# Designing a minibinder for Pseudonocardia phosphoglycerate mutase

Target, phosphoglycerate mutase from Pseudonocardia: MSLVAVRHAETAWNRYRIFMGGLDVEPDPAALARIVPGPTADRVYASPLRRAALTAAALFPGADVIIDDRLRERAMGEWEGRPKDDVRRERPVDFPGGHLDVTVTPPGGEELDALVARVGGFLAEVPPDEHVVVVSHNGWIRTAQYLAGEATLADFHAHPVPQLVPTPLAVGDQRIVVLSSSGASKARR

Starting binder: MLAQYGKYRIIVFFQKRKGKPPKAIAIIFNEKGKLFAILTFPEEDLEDKVVDYIEENKDKIDKQ

Computed backbone of the complex, before any changes:
């Protein structure tokens, strides 16, 4: 059993350091064309954004790729389409060490809690006895690493997440635990 | 880990930290499956913290 995340193929906006977020930016055709099909997996999921969905199709030709909306990149709202350096110059306190403080919500963008919740919801549903591959985005993968205990919010950007390089994710025990409604047996503390 | 308290569904992740006590992250949903809250606390406090939070906030959770 294994869970592996793969960041989509490079786009022109990656090269020019432009925020993509939820915008449906195409992958660079040359980057897509260089993809070598990967080993088989029991399940392949992909973000509905074309840069991820096309990467999944190239990596796993003939696979029945499952599109899941929870795999989208973090929506960046009004920052989408803007060079990252321009936003950082306008709001330097939001970019400590040159990276976005992930607790900051771009105007019109997705709150960190919303992202954490949808990433966590997906991870909780991954089949525990299968080899699963997820084709997704930089922000999604880093959030999954955070939930897996491989990063904190403070060092969210410490680990590289290169395009097309498999990132193993340590998914914990998926046992269902009934919390004690010992509130009933504890008489409503 | 999936957890359940009455009608409330909770997803829990444990963060093992080198040289530090483990933490838990609990994601709490209302009965319609909509996110209500995310809590972070020491792993050993999981049951007490989640149950107390839900009992203190269930009117808001149910109203969402």
């Amino acid at each position: 059993m294994s869970l592996v995340a793969v960041r989509h193929a490079e786009t022109a906006w990656n090269r020019y350091r432009i925020f993509m977020g939820g915008l449906d930016v195409e992958p660079d055709p040359a980057a897509l064309a260089r993809i070598v099909p990967g080993p088989t997996a029991d399940r392949v999921y992909a973000s509905p954004l074309r840069r991820a969905a096309l990467t999944a199709a190239a990596l796993f030709p003939g696979a029945d790729v499952i599109i899941d909306d929870r795999l989208r990149e973090r929506a960046m709202g009004e920052w989408e389409g803007r060079p990252k350096d321009d936003v950082r110059r306008e709001r330097p306190v939001d970019f400590p060490g040159g990276h976005l403080d992930v607790t900051v919500t771009p105007p019109g963008g997705e709150e960190l809690d919303a992202l954490v919740a949808r990433v966590g919801g997906f991870l909780a549903e991954v089949p525990p006895d299968e080899h699963v591959v997820v084709v997704s985005h930089n922000g999604w993968i880093r959030t999954a690493q955070y939930l897996a205990g491989e990063a904190t919010l403070a060092d969210f950007h410490a680990h590289p997440v290169p395009q097309l390089v498999p990132t193993p994710l340590a998914v914990g025990d998926q046992r269902i635990v009934v919390l004690s409604s010992s509130g009933a047996s504890k008489a409503r503390r | 880990m999936l957890a359940q308290y009455g009608k409330y569904r909770i997803i829990v992740f444990f963060q093992k930290r080198k040289g530090k006590p483990p933490k838990a992250i609990a994601i709490i949903f209302n009965e319609k499956g909509k996110l209500f809250a995310i809590l972070t606390f020491p792993e050993e406090d999981l049951e007490d913290k989640v149950v107390d939070y839900i009992e203190e906030n269930k009117d808001k959770i149910d109203k969402q």

Every structure and outcome here comes from computational prediction, not laboratory measurement.

## Mutant 1

How do the binder substitutions L2K, I11N and E47A affect the starting design, our first baseline?

Result: Predicted binding is weaker, and no reliable pose emerges. In the baseline, Leu2 and Ile11 cover the target's Ala124, while Glu47 hydrogen-bonds to its Ser180. Polar replacements may suit the nonpolar patch poorly, and alanine lacks a hydrogen-bonding side chain, but no single cause is isolated.

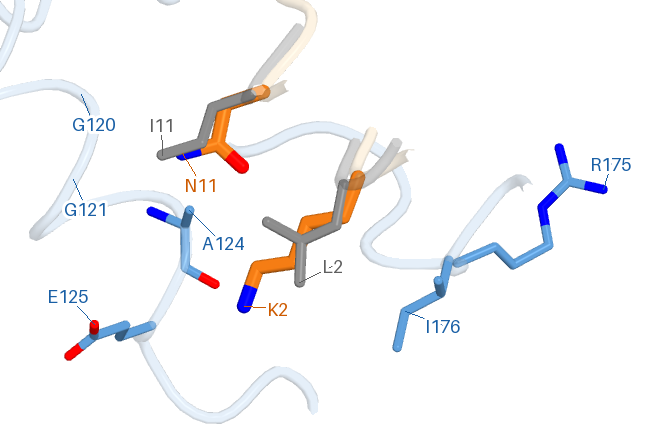
L2K and I11N overlaid on the earlier pose near Ala124 and Ile176, with old side chains gray, new ones orange and target residues blue. In every panel, a dashed line is a polar contact in that particular model; the description keeps to bonds found in a majority of the models.

## Mutant 2

What happens with L2M and Q4G?

Result: Predicted binding is about the same, so the baseline stays. Binder positions 2 and 4 lose their backbone hydrogen bonds to the target's Arg175–Leu179 strand, and the pose shifts. New contacts may compensate, including a salt bridge from the binder's Glu43 to Arg175.

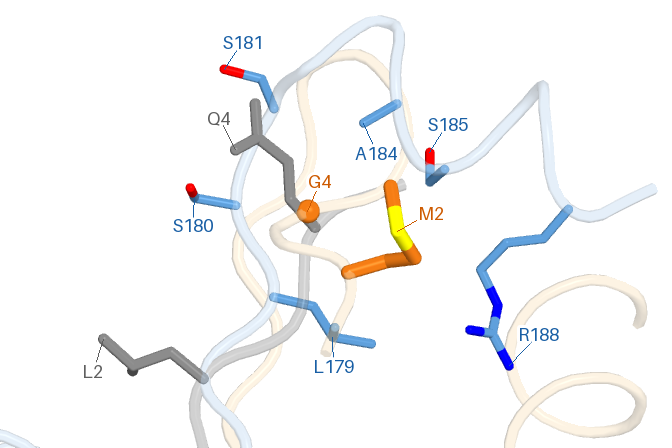
L2M and Q4G near the target's Leu179, Ser180 and Ser181, with the old binder overlaid on the new pose.

## Mutant 3

What does F14I do?

Result: It is predicted to improve binding and joins the baseline. Phe14, in the binder's second strand, only grazes the target's Leu147 and Ala148, and Ile14 makes no lasting contact. Contacts do not explain the gain, though isoleucine's preference for strands might.

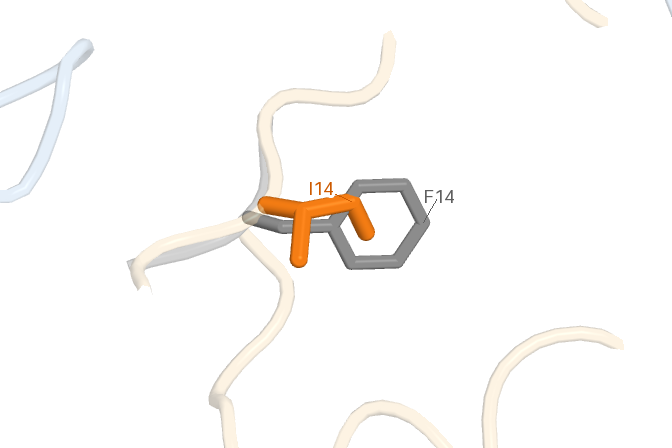
F14I, with no target residue near enough to show.

## Mutant 4

How does L2I compare with the baseline?

Result: Predicted binding is essentially unchanged, and the substitution is not kept. Ile2 preserves the backbone hydrogen bonds to the target's Arg175 and Val177 and still touches Ile176. Leucine's contact with Ala124 disappears, apparently at little cost.

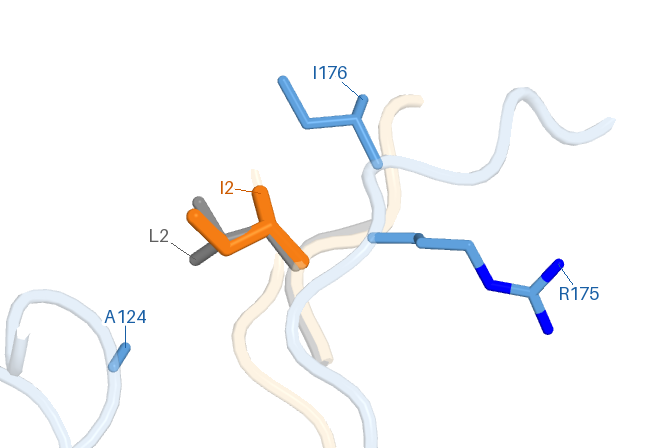
L2I beside the target's Ala124, Arg175 and Ile176.

## Mutant 5

What follows from A3V with L35I?

Result: The mutant is predicted to bind far worse, and its placement is uncertain. The baseline's Ala3 rests on the target's Leu179, and its Leu35 on Asp113 and Ala117. Both replacements branch close to the backbone and may fit awkwardly; either could be responsible.

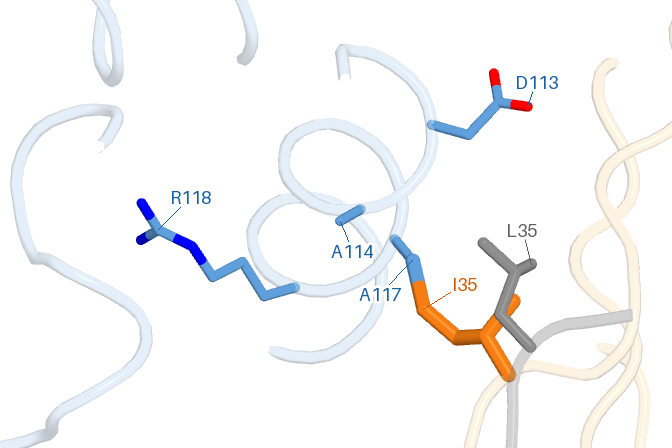
L35I beside the target's Asp113, Ala114 and Ala117.

## Mutant 6

How do Q4L, R17F and L35F fare together?

Result: Predicted binding is much stronger, and all three enter the baseline. Leu4 keeps its backbone hydrogen bonds and adds packing against the target's Ile176. Where Arg17 had no stable contact, Phe17 lies on the target's loop at Gly149, Ala151 and Thr152. Phe35 extends leucine's helix contacts to the target's Ala114. Added nonpolar coverage plausibly helps, though this mutant cannot apportion the credit.

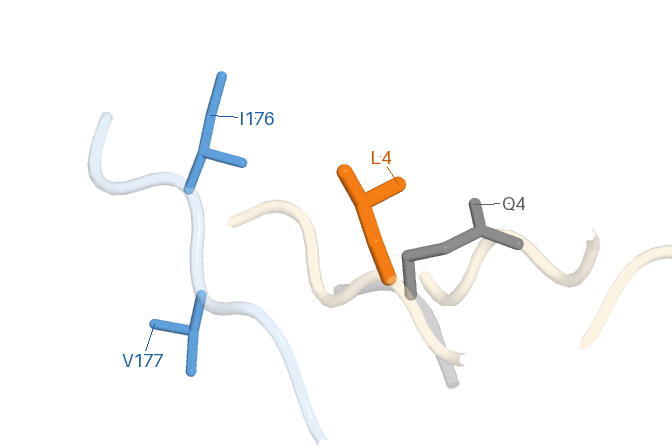
Q4L beside the target's Ile176 and Val177.

## Mutant 7

What happens when L2I is paired with T40R?

Result: This mutant greatly outperforms the baseline in silico and replaces it. Thr40, in the binder's fourth strand, made no consistent contact, but the long, positive Arg40 forms a salt bridge with the target's Asp113 and a hydrogen bond to its Tyr146. Ile2 keeps its backbone bonds while losing contact with the target's Ile176. L2I alone was neutral earlier, so arginine is the likelier contributor.

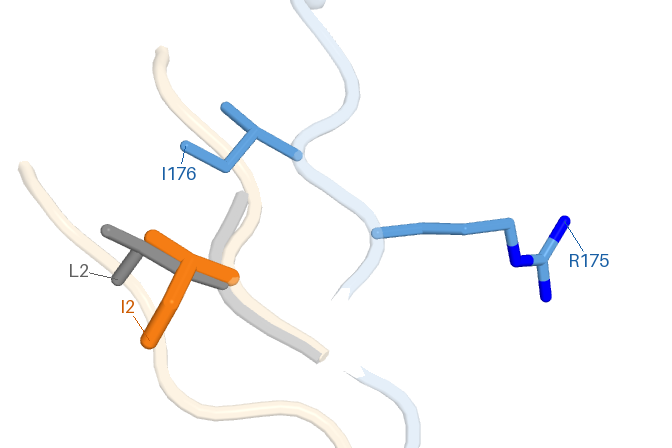
L2I beside the target's Arg175 and Ile176.

## Mutant 8

What is the effect of F17R and I27T?

Result: The pair is predicted to impair binding severely, leaving no dependable pose. It removes the ring that covered the target's Gly149 and Thr152, and puts a smaller, polar residue where Ile27 met the target's Ala117. Either could cost nonpolar packing.

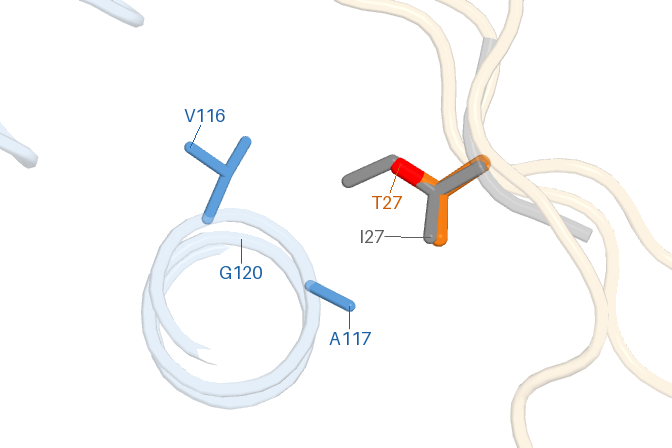
I27T overlaid on the earlier pose near the target's Val116, Ala117 and Gly120.

## Mutant 9

Does E44D change anything?

Result: The mutant is expected to be a weaker binder. Neither residue at this position in the binder's helix holds a target contact, so the interface offers no explanation. Aspartate's lower helix propensity is one possibility.

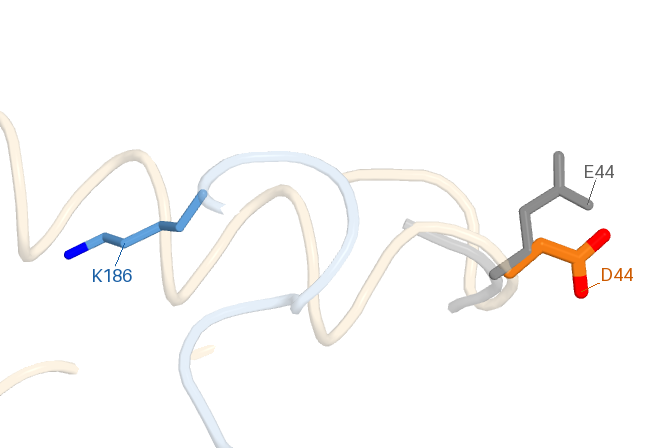
E44D near the target's Lys186.

## Mutant 10

How does the binder respond to F29N and F41I?

Result: It is predicted to bind better, and both substitutions are carried forward. Asn29 gives up phenylalanine's contact with the target's Ala117, as does the binder's Ile38. Position 41 has no regular target contact before or after. The contacts leave this gain unexplained.

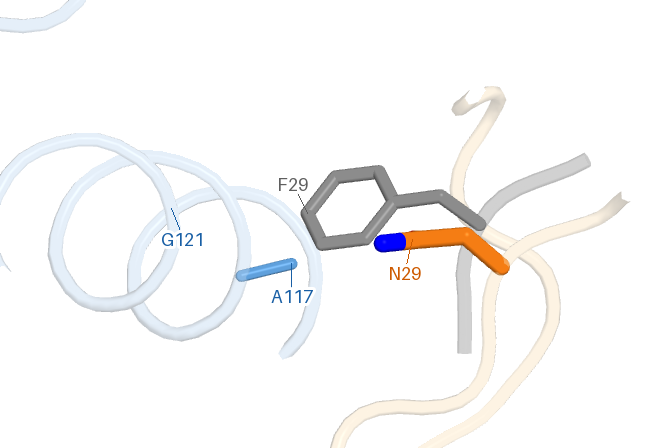
F29N near the target's Ala117 and Gly121.

## Mutant 11

What do F13H and V51A do?

Result: Predicted binding is much weaker, with no trustworthy pose. The baseline's Phe13 sits against the target's Gly120, Leu123 and Leu147, and its Val51 against Leu179. Histidine is more polar and alanine shorter, so both hydrophobic contacts may suffer.

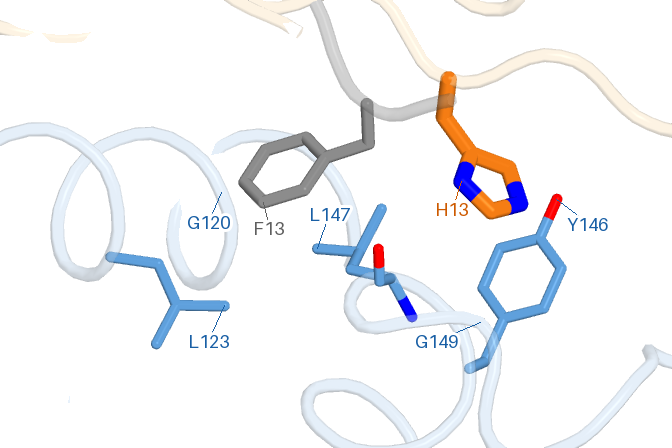
F13H among the target's Gly120, Leu123, Tyr146 and Leu147.

## Mutant 12

What about A3Q alone?

Result: It is predicted to impair binding sharply, and the binder cannot be placed reliably. Ala3 lies against the target's Leu179, between two binder residues that pair with the target's strand. Both glutamine and the valine in mutant 5 are larger, suggesting limited room.

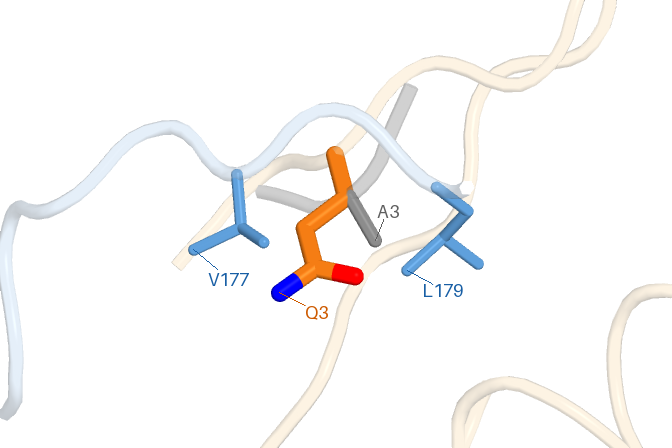
A3Q overlaid on the earlier pose beside the target's Val177 and Leu179.

## Mutant 13

How does F17K perform?

Result: It underperforms the baseline in silico. Lys17 loses phenylalanine's packing on the target's Gly149 and Thr152. Like the original arginine, it finds no stable partner, suggesting that this loop suits a flat, nonpolar ring better than a flexible, charged chain.

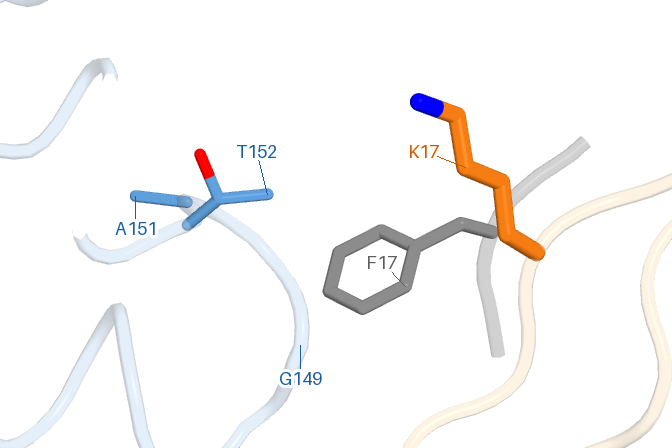
F17K beside the target's Gly149, Ala151 and Thr152.

## Mutant 14

What comes of F17Y with R40V?

Result: This is expected to be a much weaker binder. Tyr17 retains the target's Thr152 but loses Gly149. Val40, short and uncharged, forms no salt bridge with the target's Asp113 and merely brushes Tyr146. Both losses may contribute.

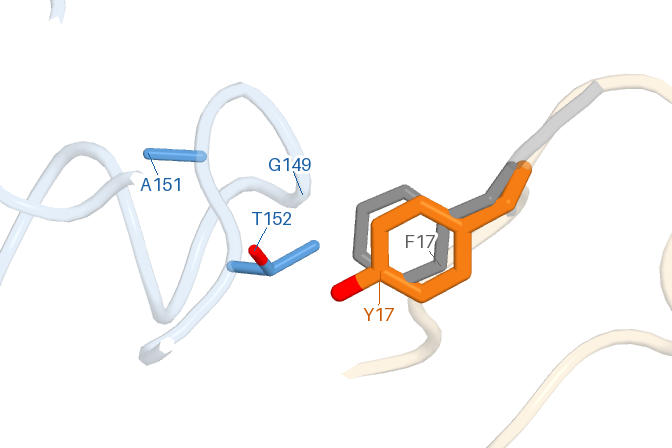
F17Y beside the target's Gly149, Ala151 and Thr152.

## Mutant 15

How do I2V and F13L compare with the baseline?

Result: The mutant is predicted to bind far worse. Val2 maintains the backbone hydrogen bonds, while Leu13 still meets the target's Leu123 and Leu147 but no longer Gly120. A broad ring may better cover the space over glycine, although valine's role is not tested separately.

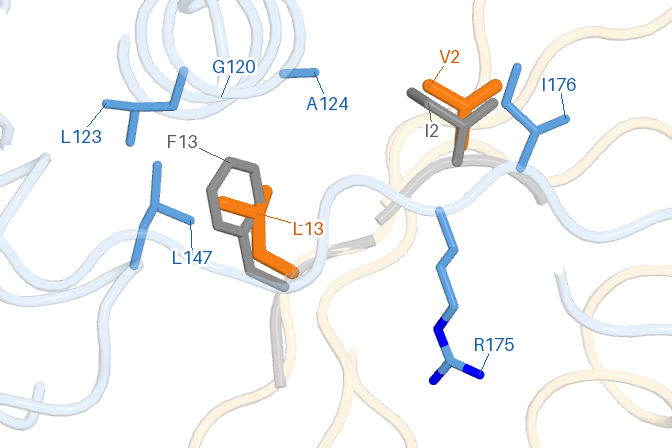
I2V and F13L near the target's Gly120, Leu123, Leu147 and Ile176.

## Mutant 16

What happens with I14A and F35L?

Result: Predicted binding is far weaker. Leu35 keeps the target's Asp113 and Ala117 but loses Ala114, and Ala14 only skims its Leu147. The binder's Met1 and Glu47 also lose contacts. Reduced helix coverage, a less stable binder strand, or both could account for this.

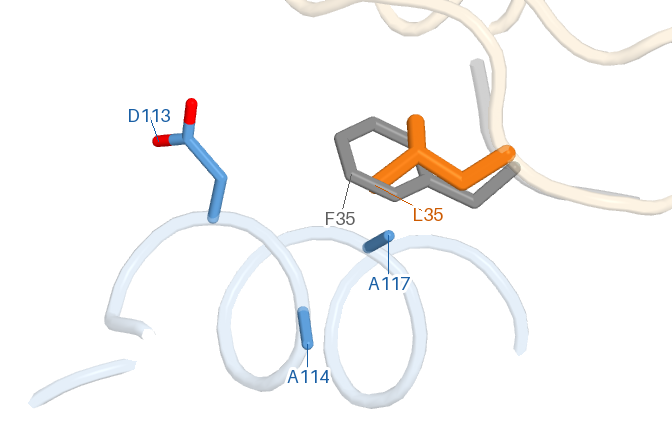
F35L beside the target's Asp113, Ala114 and Ala117.

## Mutant 17

What does R40Q do?

Result: It is predicted to impair binding. Gln40 is polar but shorter and neutral, and it loses both the salt bridge to the target's Asp113 and the hydrogen bond to Tyr146. This single substitution supports the inference that arginine's charge and reach matter.

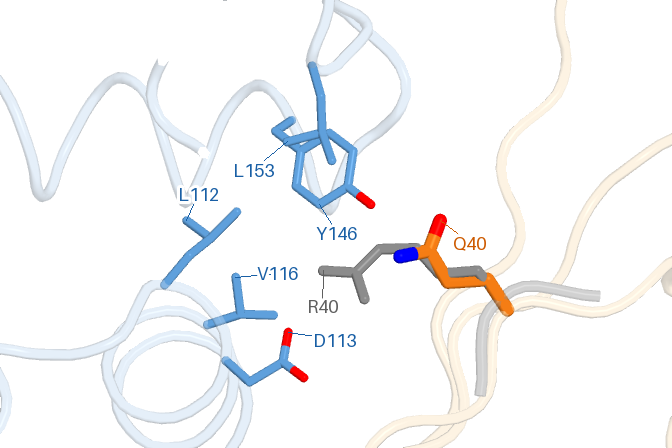
R40Q near the target's Asp113, Val116 and Tyr146.

## What this target wants from a binder

Mutant 10 is the best design overall and is predicted to bind far better than the start. It carries L2I, Q4L, F14I, R17F, F29N, L35F, T40R and F41I.

Final binder: MIALYGKYRIIVFIQKFKGKPPKAIAIINNEKGKFFAILRIPEEDLEDKVVDYIEENKDKIDKQ

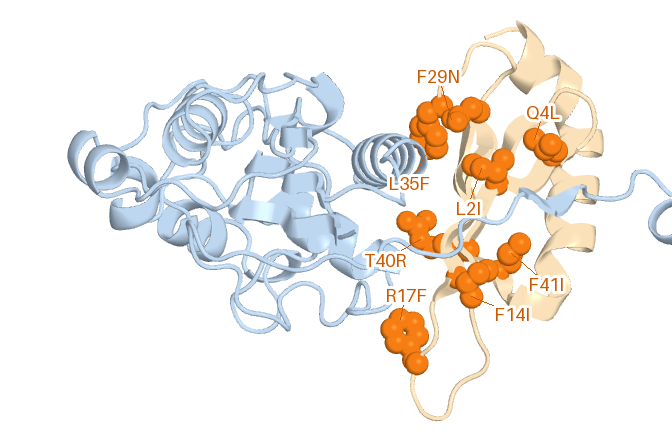
The final complex, with the target pale blue, the binder pale orange and side chains that differ from the start shown as orange spheres.

The predictions favor a first strand that pairs through its backbone with the target's Asp173–Leu179 stretch. Binder position 2 accepts leucine or isoleucine, position 3 appears to need a small residue, and Leu4 covers the target's Ile176. The binder's Tyr5, Val50 and Val51 gather around the target's Leu179.

Against the target's helices, the favored design places Phe13 over Gly120, Leu123 and Leu147, Phe35 over Ala114 and Ala117, and isoleucines at positions 11, 25, 27 and 38. The best single-substitution evidence for interface gains supports Phe17 on the target's Gly149–Thr152 loop and Arg40 bridging its Asp113 and Tyr146.

The predictions argue against enlarging Ala3, charging position 17 or replacing Arg40 with a shorter, neutral residue. Smaller or more polar residues at positions 11, 13, 27, 35 and 51 also look unfavorable, though these were tested only in combinations. Away from direct contact, the predictions prefer isoleucine to phenylalanine at position 14 and glutamate to aspartate at position 44.